User: The target is SigB, an RNA polymerase sigma factor from Bacillota, possibly just one domain of it, and the binder is a nanobody.
Target sequence: MSSASNKQLELWRQYTDTKNPAIKEQLIIEYSNIVKYIAGRLSIYFGSNVEYDDLIGYGIFGLIDAIEKFDINKGVKFETYASLRIRGSIIDSIRELDWVPSP
Starting nanobody: DVQLVESGGGLVHPGGSLRLSCAASGRTSSLKVAGWFRQAPGKDREFVAAILLGRSNTYYADSVQGRFTISRDNDKNSVYLQMNSLKPEDTAVYYCAAAKSLAFFLSAKNYGYWGRGTQVTVSS

Structure prediction before any mutation:
């Protein structure tokens, strides 16, 4: 693949122009490995208190928020921006679970 | 194993309100997410709203944000869609769906359990 991001750039162009939910879904799939990576690291940190698949779901909320708010014209890599929002979403979700008594 | 039964559809004027219900029965304890999808004639089925059954986090399609509210009642194993400020473009068959995985909960293919659908018609 030339310019390692041609598919990503085209998806971003289409999404920015239309806000099409189908394109948003493709962007989620395209960047899902970031969610898997962050969830995996946090799964180790939180241990057996949470299921890995749940961290993925919480991270997907963060990824969606990042996609909806990202400005491709600001010169920041999406992956950097998204990583912050994904991690924050997972941590915030876990803190709400900690309000519930654990064994 | 899991069965979903929808109710509450009907005919309503623009600006009106309607509440859809989805009663779940069977082995529901393994479900992680429930949602609503809709399909207008000649169009693809589209995501409307989802609720995560562990934490009750909610997510809405942009087209319904601020007008629709998804909620649940664990005692009745039920999920609801309150639809306010209805528009003619909301006319569709609405499907309740549920899944055992939170991953990709915006995608219809993630959902293994579906209701038969209920018609919502918004017309003058």
């Amino acid at each position: 693949m030339s310019s390692a991001s041609n598919k990503q750039l085209e998806l971003w162009r289409q999404y920015t122009d239309t806000k099409n939910p189908a394109i948003k879904e493709q962007l989620i799939i395209e960047y899902s490995n970031i969610v898997k990576y962050i969830a995996g690291r946090l799964s180790i940190y939180f241990g057996s208190n949470v299921e890995y698949d749940d961290l993925i779901g919480y991270g997907i909320f963060g990824l969606i928020d990042a996609i909806e708010k990202f400005d491709i014209n600001k010169g920041v890599k999406f992956e950097t921006y998204a990583s912050l929002r994904i991690r924050g979403s997972i941590i915030d979700s876990i803190r709400e679970l900690d309000w519930v008594p654990s064994p | 194993d899991v069965q979903l039964v929808e109710s509450g559809g009907g005919l309503v004027h623009p600006g009106g309100s309607l509440r859809l219900s989805c009663a779940a029965s069977g082995r529901t304890s393994s479900l992680k997410v429930a949602g609503w999808f809709r399909q207008a004639p000649g169009k693809d089925r589209e995501f409307v709203a989802a609720i995560l059954l562990g934490r009750s986090n909610t997510y809405y399609a942009d087209s319904v944000q601020g007008r629709f509210t998804i909620s649940r009642d664990n005692d009745k194993n039920s999920v609801y869609l309150q639809m306010n400020s209805l528009k003619p473009e909301d006319t569709a068959v609405y499907y309740c769906a549920a899944a055992k995985s939170l991953a990709f909960f915006l995608s219809a293919k993630n959902y293994g359990y579906w209701g038969r659908g209920t018609q919502v018609t918004v017309s003058s």
What is the site like?

Advisor: It is a mostly helical surface mixing hydrophobic and charged side chains. Structures and outcomes here are computed, not measured, and every effect rests on a predicted interface score. The starting nanobody has no reliable pose. Numbering runs sequentially along each chain, not by an antibody scheme.

User: What does S107->Y do in the nanobody's CDR3?

Advisor: It is predicted to be neutral and is not kept. Adding a large ring leaves the placement as uncertain as before.

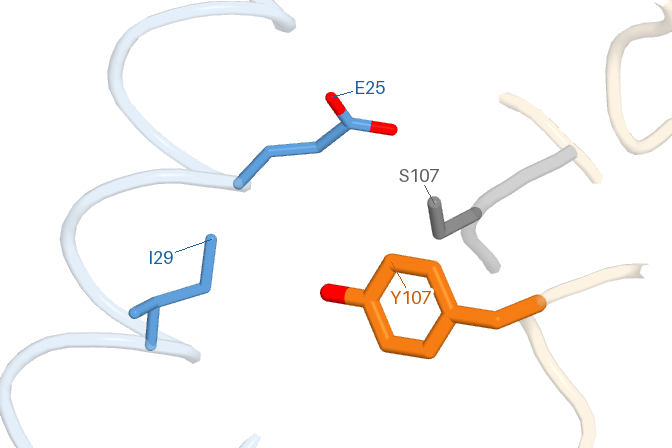
S107->Y near target E25 and I29, with the old side chain gray, the new one orange and target residues blue. Dashes in these pictures mark polar contacts in a single prediction; the description keeps to bonds found in a majority of the models.

User: And F105->L, in the same loop?

Advisor: This variant ranks lower. Leucine is hydrophobic but smaller and not aromatic, so the ring may matter, though neither model is firm enough to show how.

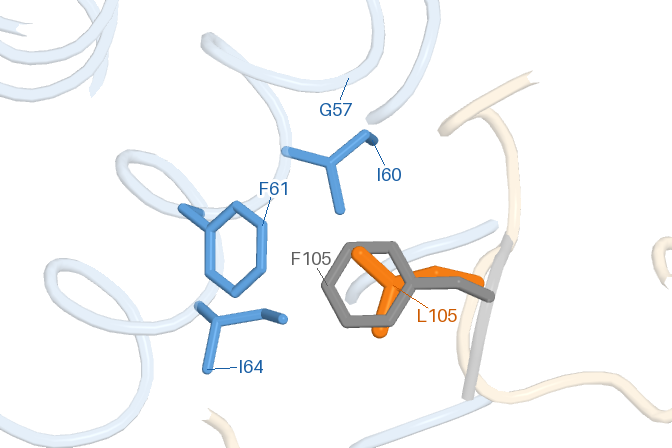
F105->L with target G57, I60, F61 and I64.

User: What about Y59->F in CDR2?

Advisor: It is inferior by the score. Only a hydroxyl is removed, which hints at a use for that group, but no dependable pose identifies a partner.

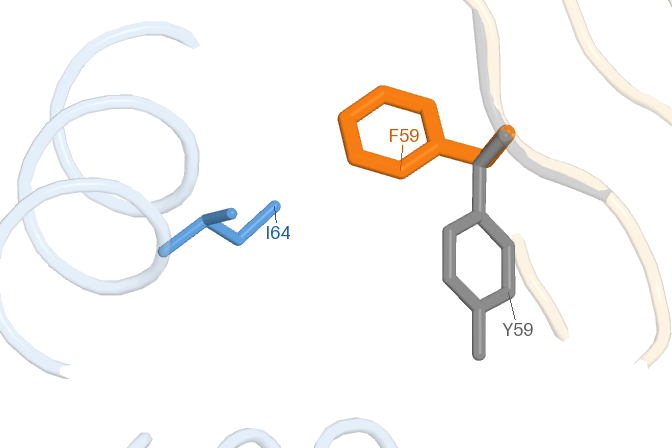
Y59->F near target I64, with the old binder laid onto the new pose.

User: How does F104->G in CDR3 fare?

Advisor: The edit is predicted to be deleterious. Glycine gives up the side chain and loosens the backbone. With the pose unresolved, either could be responsible.

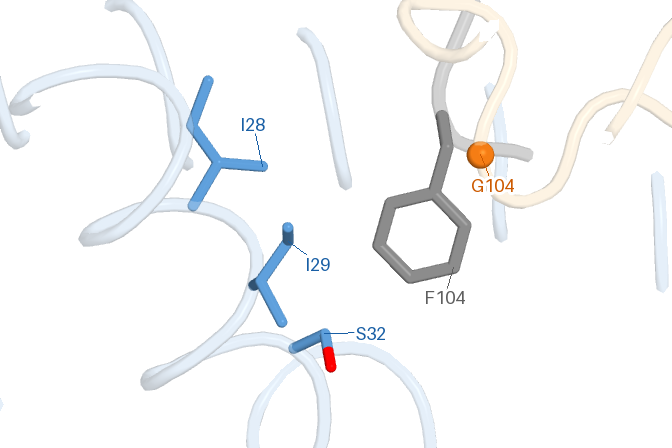
F104->G with target I28, I29 and S32.

User: And L102->R, also in CDR3?

Advisor: It ranks lower. A long, positive side chain replaces a hydrophobic one, and there are no trustworthy contacts to explain the drop.

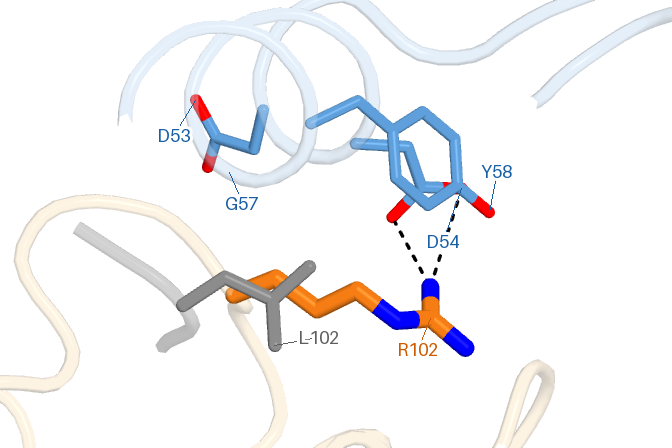
L102->R with target D53, D54, G57 and Y58.

User: What happens with F105->R?

Advisor: By the score it is inferior, again without a settled pose. Like leucine, arginine removes the aromatic ring, which may be their shared drawback.

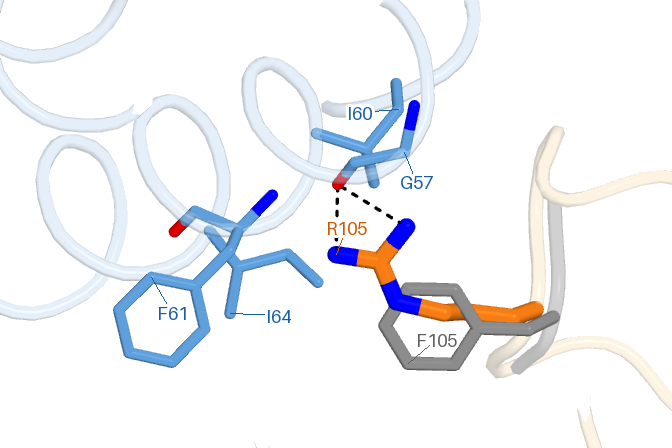
F105->R with target G57, I60, F61 and I64.

User: What about R55->L in CDR2?

Advisor: It ranks about level and is set aside. Losing the charge makes little difference while the nanobody lacks a defined position.

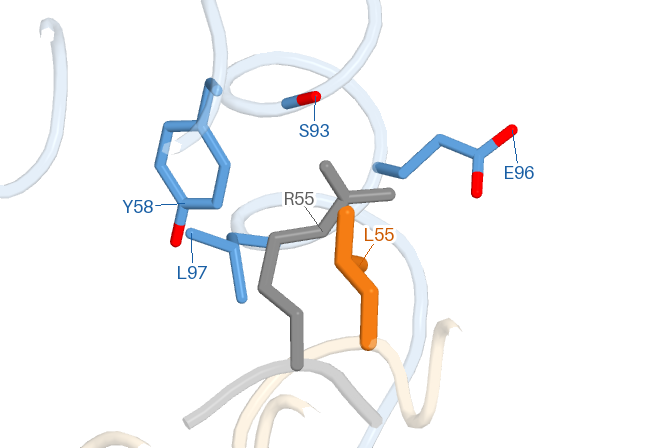
R55->L with target Y58, S93, E96 and L97.

User: And K32->S in CDR1?

Advisor: This one is predicted to be deleterious. Serine lacks lysine's reach and charge, either of which could matter, but the placement remains unclear.

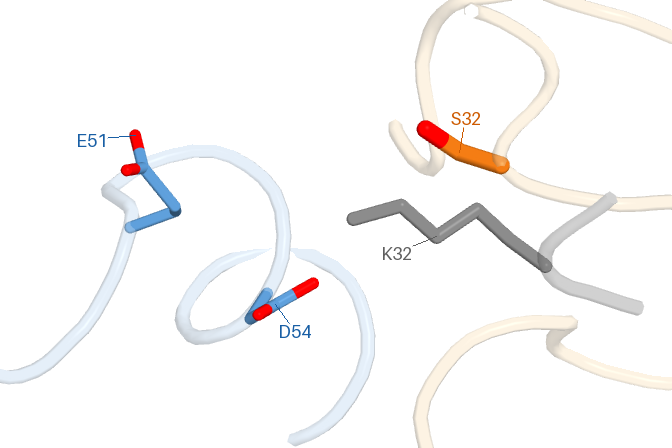
K32->S with target E51 and D54.

User: What if K32->N comes with A103->V in CDR3?

Advisor: The pair ranks lower, still with no convincing pose. The lysine is lost again and a small side chain becomes branched, so the blame cannot be assigned to either edit.

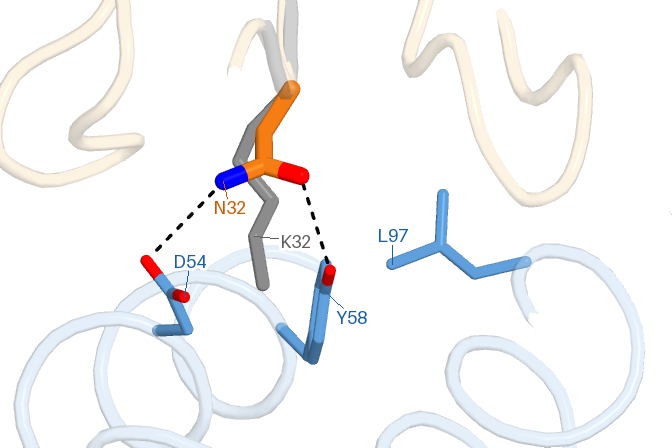
K32->N with target D54, Y58 and L97, the old binder laid onto the new pose.

User: How about Y59->K?

Advisor: It is inferior by the score. Neither phenylalanine nor lysine matches tyrosine here, suggesting that ring and hydroxyl are both useful, although the models are too uncertain to confirm it.

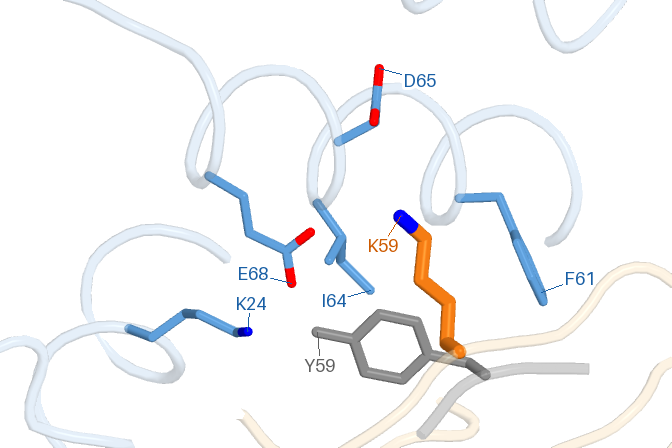
Y59->K with target K24, F61, I64, D65 and E68.

User: And A103->D?

Advisor: The variant ranks lower. Added bulk or charge may be unwelcome, but no reliable contacts say so. The starting nanobody remains the best design so far.

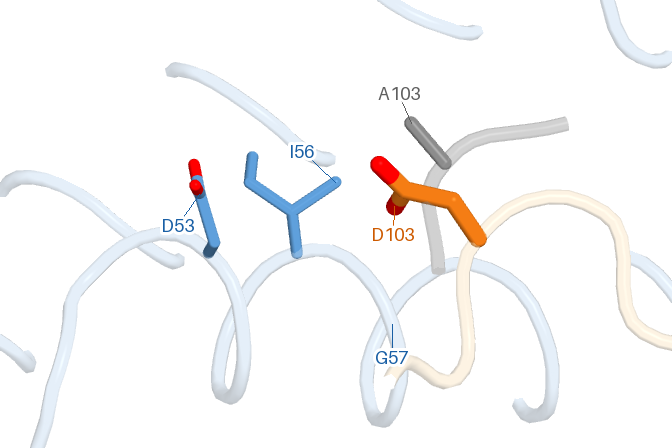
A103->D with target D53, I56 and G57.

User: What does F105->W do?

Advisor: It ranks far higher and becomes the best design so far. Where phenylalanine gave no credible pose, W105 lies against target G57, I60, F61 and I64 and hydrogen-bonds to the G57 backbone. Glycine leaves room on a helix surface, and tryptophan can plausibly fill it with a broad ring system while donating a hydrogen bond from its ring NH. Phenylalanine, leucine and arginine cannot offer that combination.

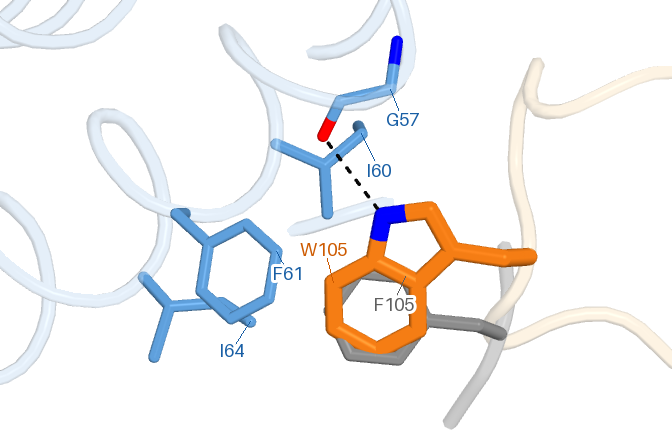
F105->W with target G57, I60, F61 and I64.

User: With W105 in place, what about F104->V?

Advisor: It is predicted to be neutral, so F104 stays. The phenylalanine touches target S32, K36, I56 and I60. Valine retains only S32 and I60, and the nanobody's A103 also loses target I56. A smaller hydrophobic group apparently suffices, whereas glycine ranked lower in the starting design.

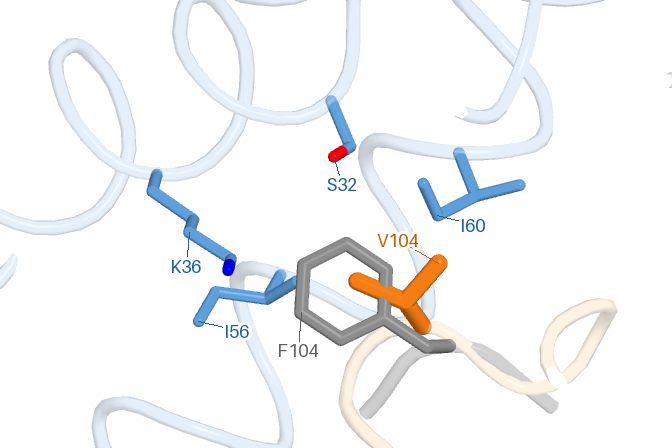
F104->V with target S32, K36, I56 and I60.

User: And N57->R in CDR2?

Advisor: This variant is superior by the score and takes over as the best design so far. Both asparagine and arginine rest against target F61. Arginine's long chain and flat, charged tip can suit an aromatic neighbor, but the unchanged contact does not itself explain the gain.

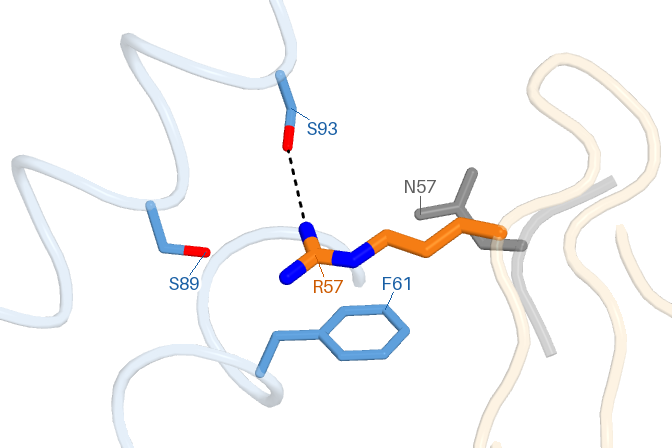
N57->R with target F61, S89 and S93.

User: What about G54->R in that loop?

Advisor: The ranking hardly moves, and the edit is dropped. Glycine has no consistent target contact, while arginine reaches target L97, and the nanobody's K32 gains contact with target D54. However, its R55 loses a hydrogen bond to the target S93 backbone, and its L102 leaves target G57. These changes may cancel out.

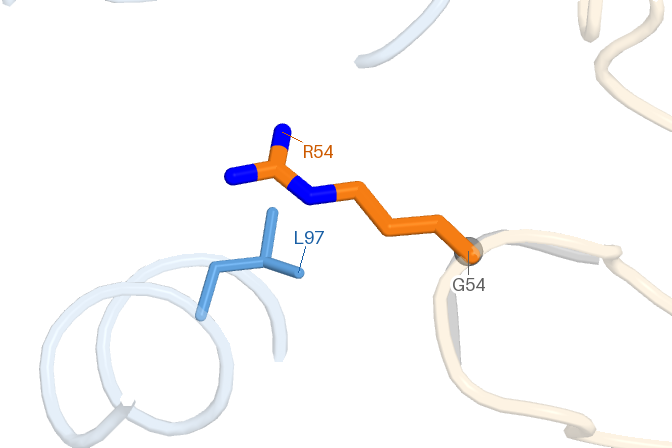
G54->R with target L97.

User: How do L102->D and S107->L fare together in CDR3?

Advisor: The pair is predicted to be beneficial, and both edits are carried forward. L107 packs against target E25 and I29, where serine had no lasting contact. L102 touched target D54, G57 and Y58, but D102 keeps only D54, placing two negative charges close together. The nanobody also loses L52's contact with target Y58 and A103's backbone hydrogen bond to target D53. The new leucine packing may outweigh these costs, but neither edit is tested alone.

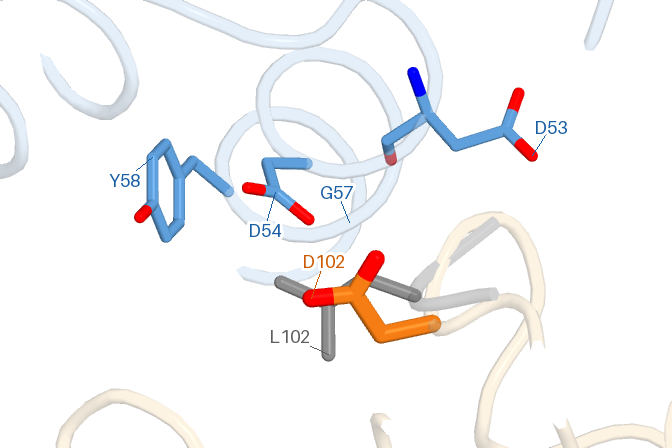
L102->D with target D53, D54, G57 and Y58.

User: Which design is best overall?

Advisor: The one carrying F105->W, N57->R, L102->D and S107->L. It ranks far higher than the start and has a confidently predicted interface.
Final sequence: DVQLVESGGGLVHPGGSLRLSCAASGRTSSLKVAGWFRQAPGKDREFVAAILLGRSRTYYADSVQGRFTISRDNDKNSVYLQMNSLKPEDTAVYYCAAAKSDAFWLLAKNYGYWGRGTQVTVSS

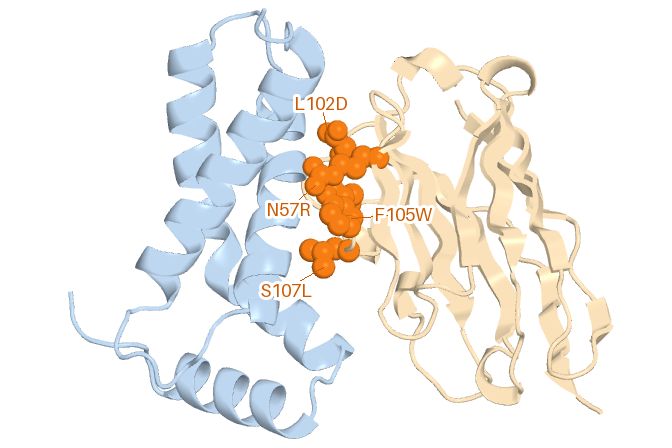
The final complex, with the target pale blue, the binder pale orange and side chains that differ from the start as orange spheres.

User: So what does this target want from a binder?

Advisor: Above all, the predictions favor tryptophan at binder position 105, covering target G57, I60, F61 and I64 and bonding to the G57 backbone. Hydrophobic neighbors extend that patch: F104 on target I56 and I60, where valine also serves, L106 on target I28, and L107 on target I29. The small A103 fits against target D53 and I56.

In CDR2, the modelled interface gathers L52, R57 and Y59 around target F61, with R57 also hydrogen-bonding to target S93 and Y59 to target K24. Complementary charges surround this core. Binder K32 pairs with target E51 and D54, binder R55 with target E96, and framework D62 with target K24, though the value of these salt bridges is not isolated.

The predictions disfavor leucine or arginine at binder position 105, glycine at 104, aspartate at 103, arginine at 102, and the replacements tried for K32 and Y59, all judged without a reliable pose. Binder D102 and D62 sit near target D54 and E68, respectively, so those like-charge pairings appear tolerated but are not features to copy.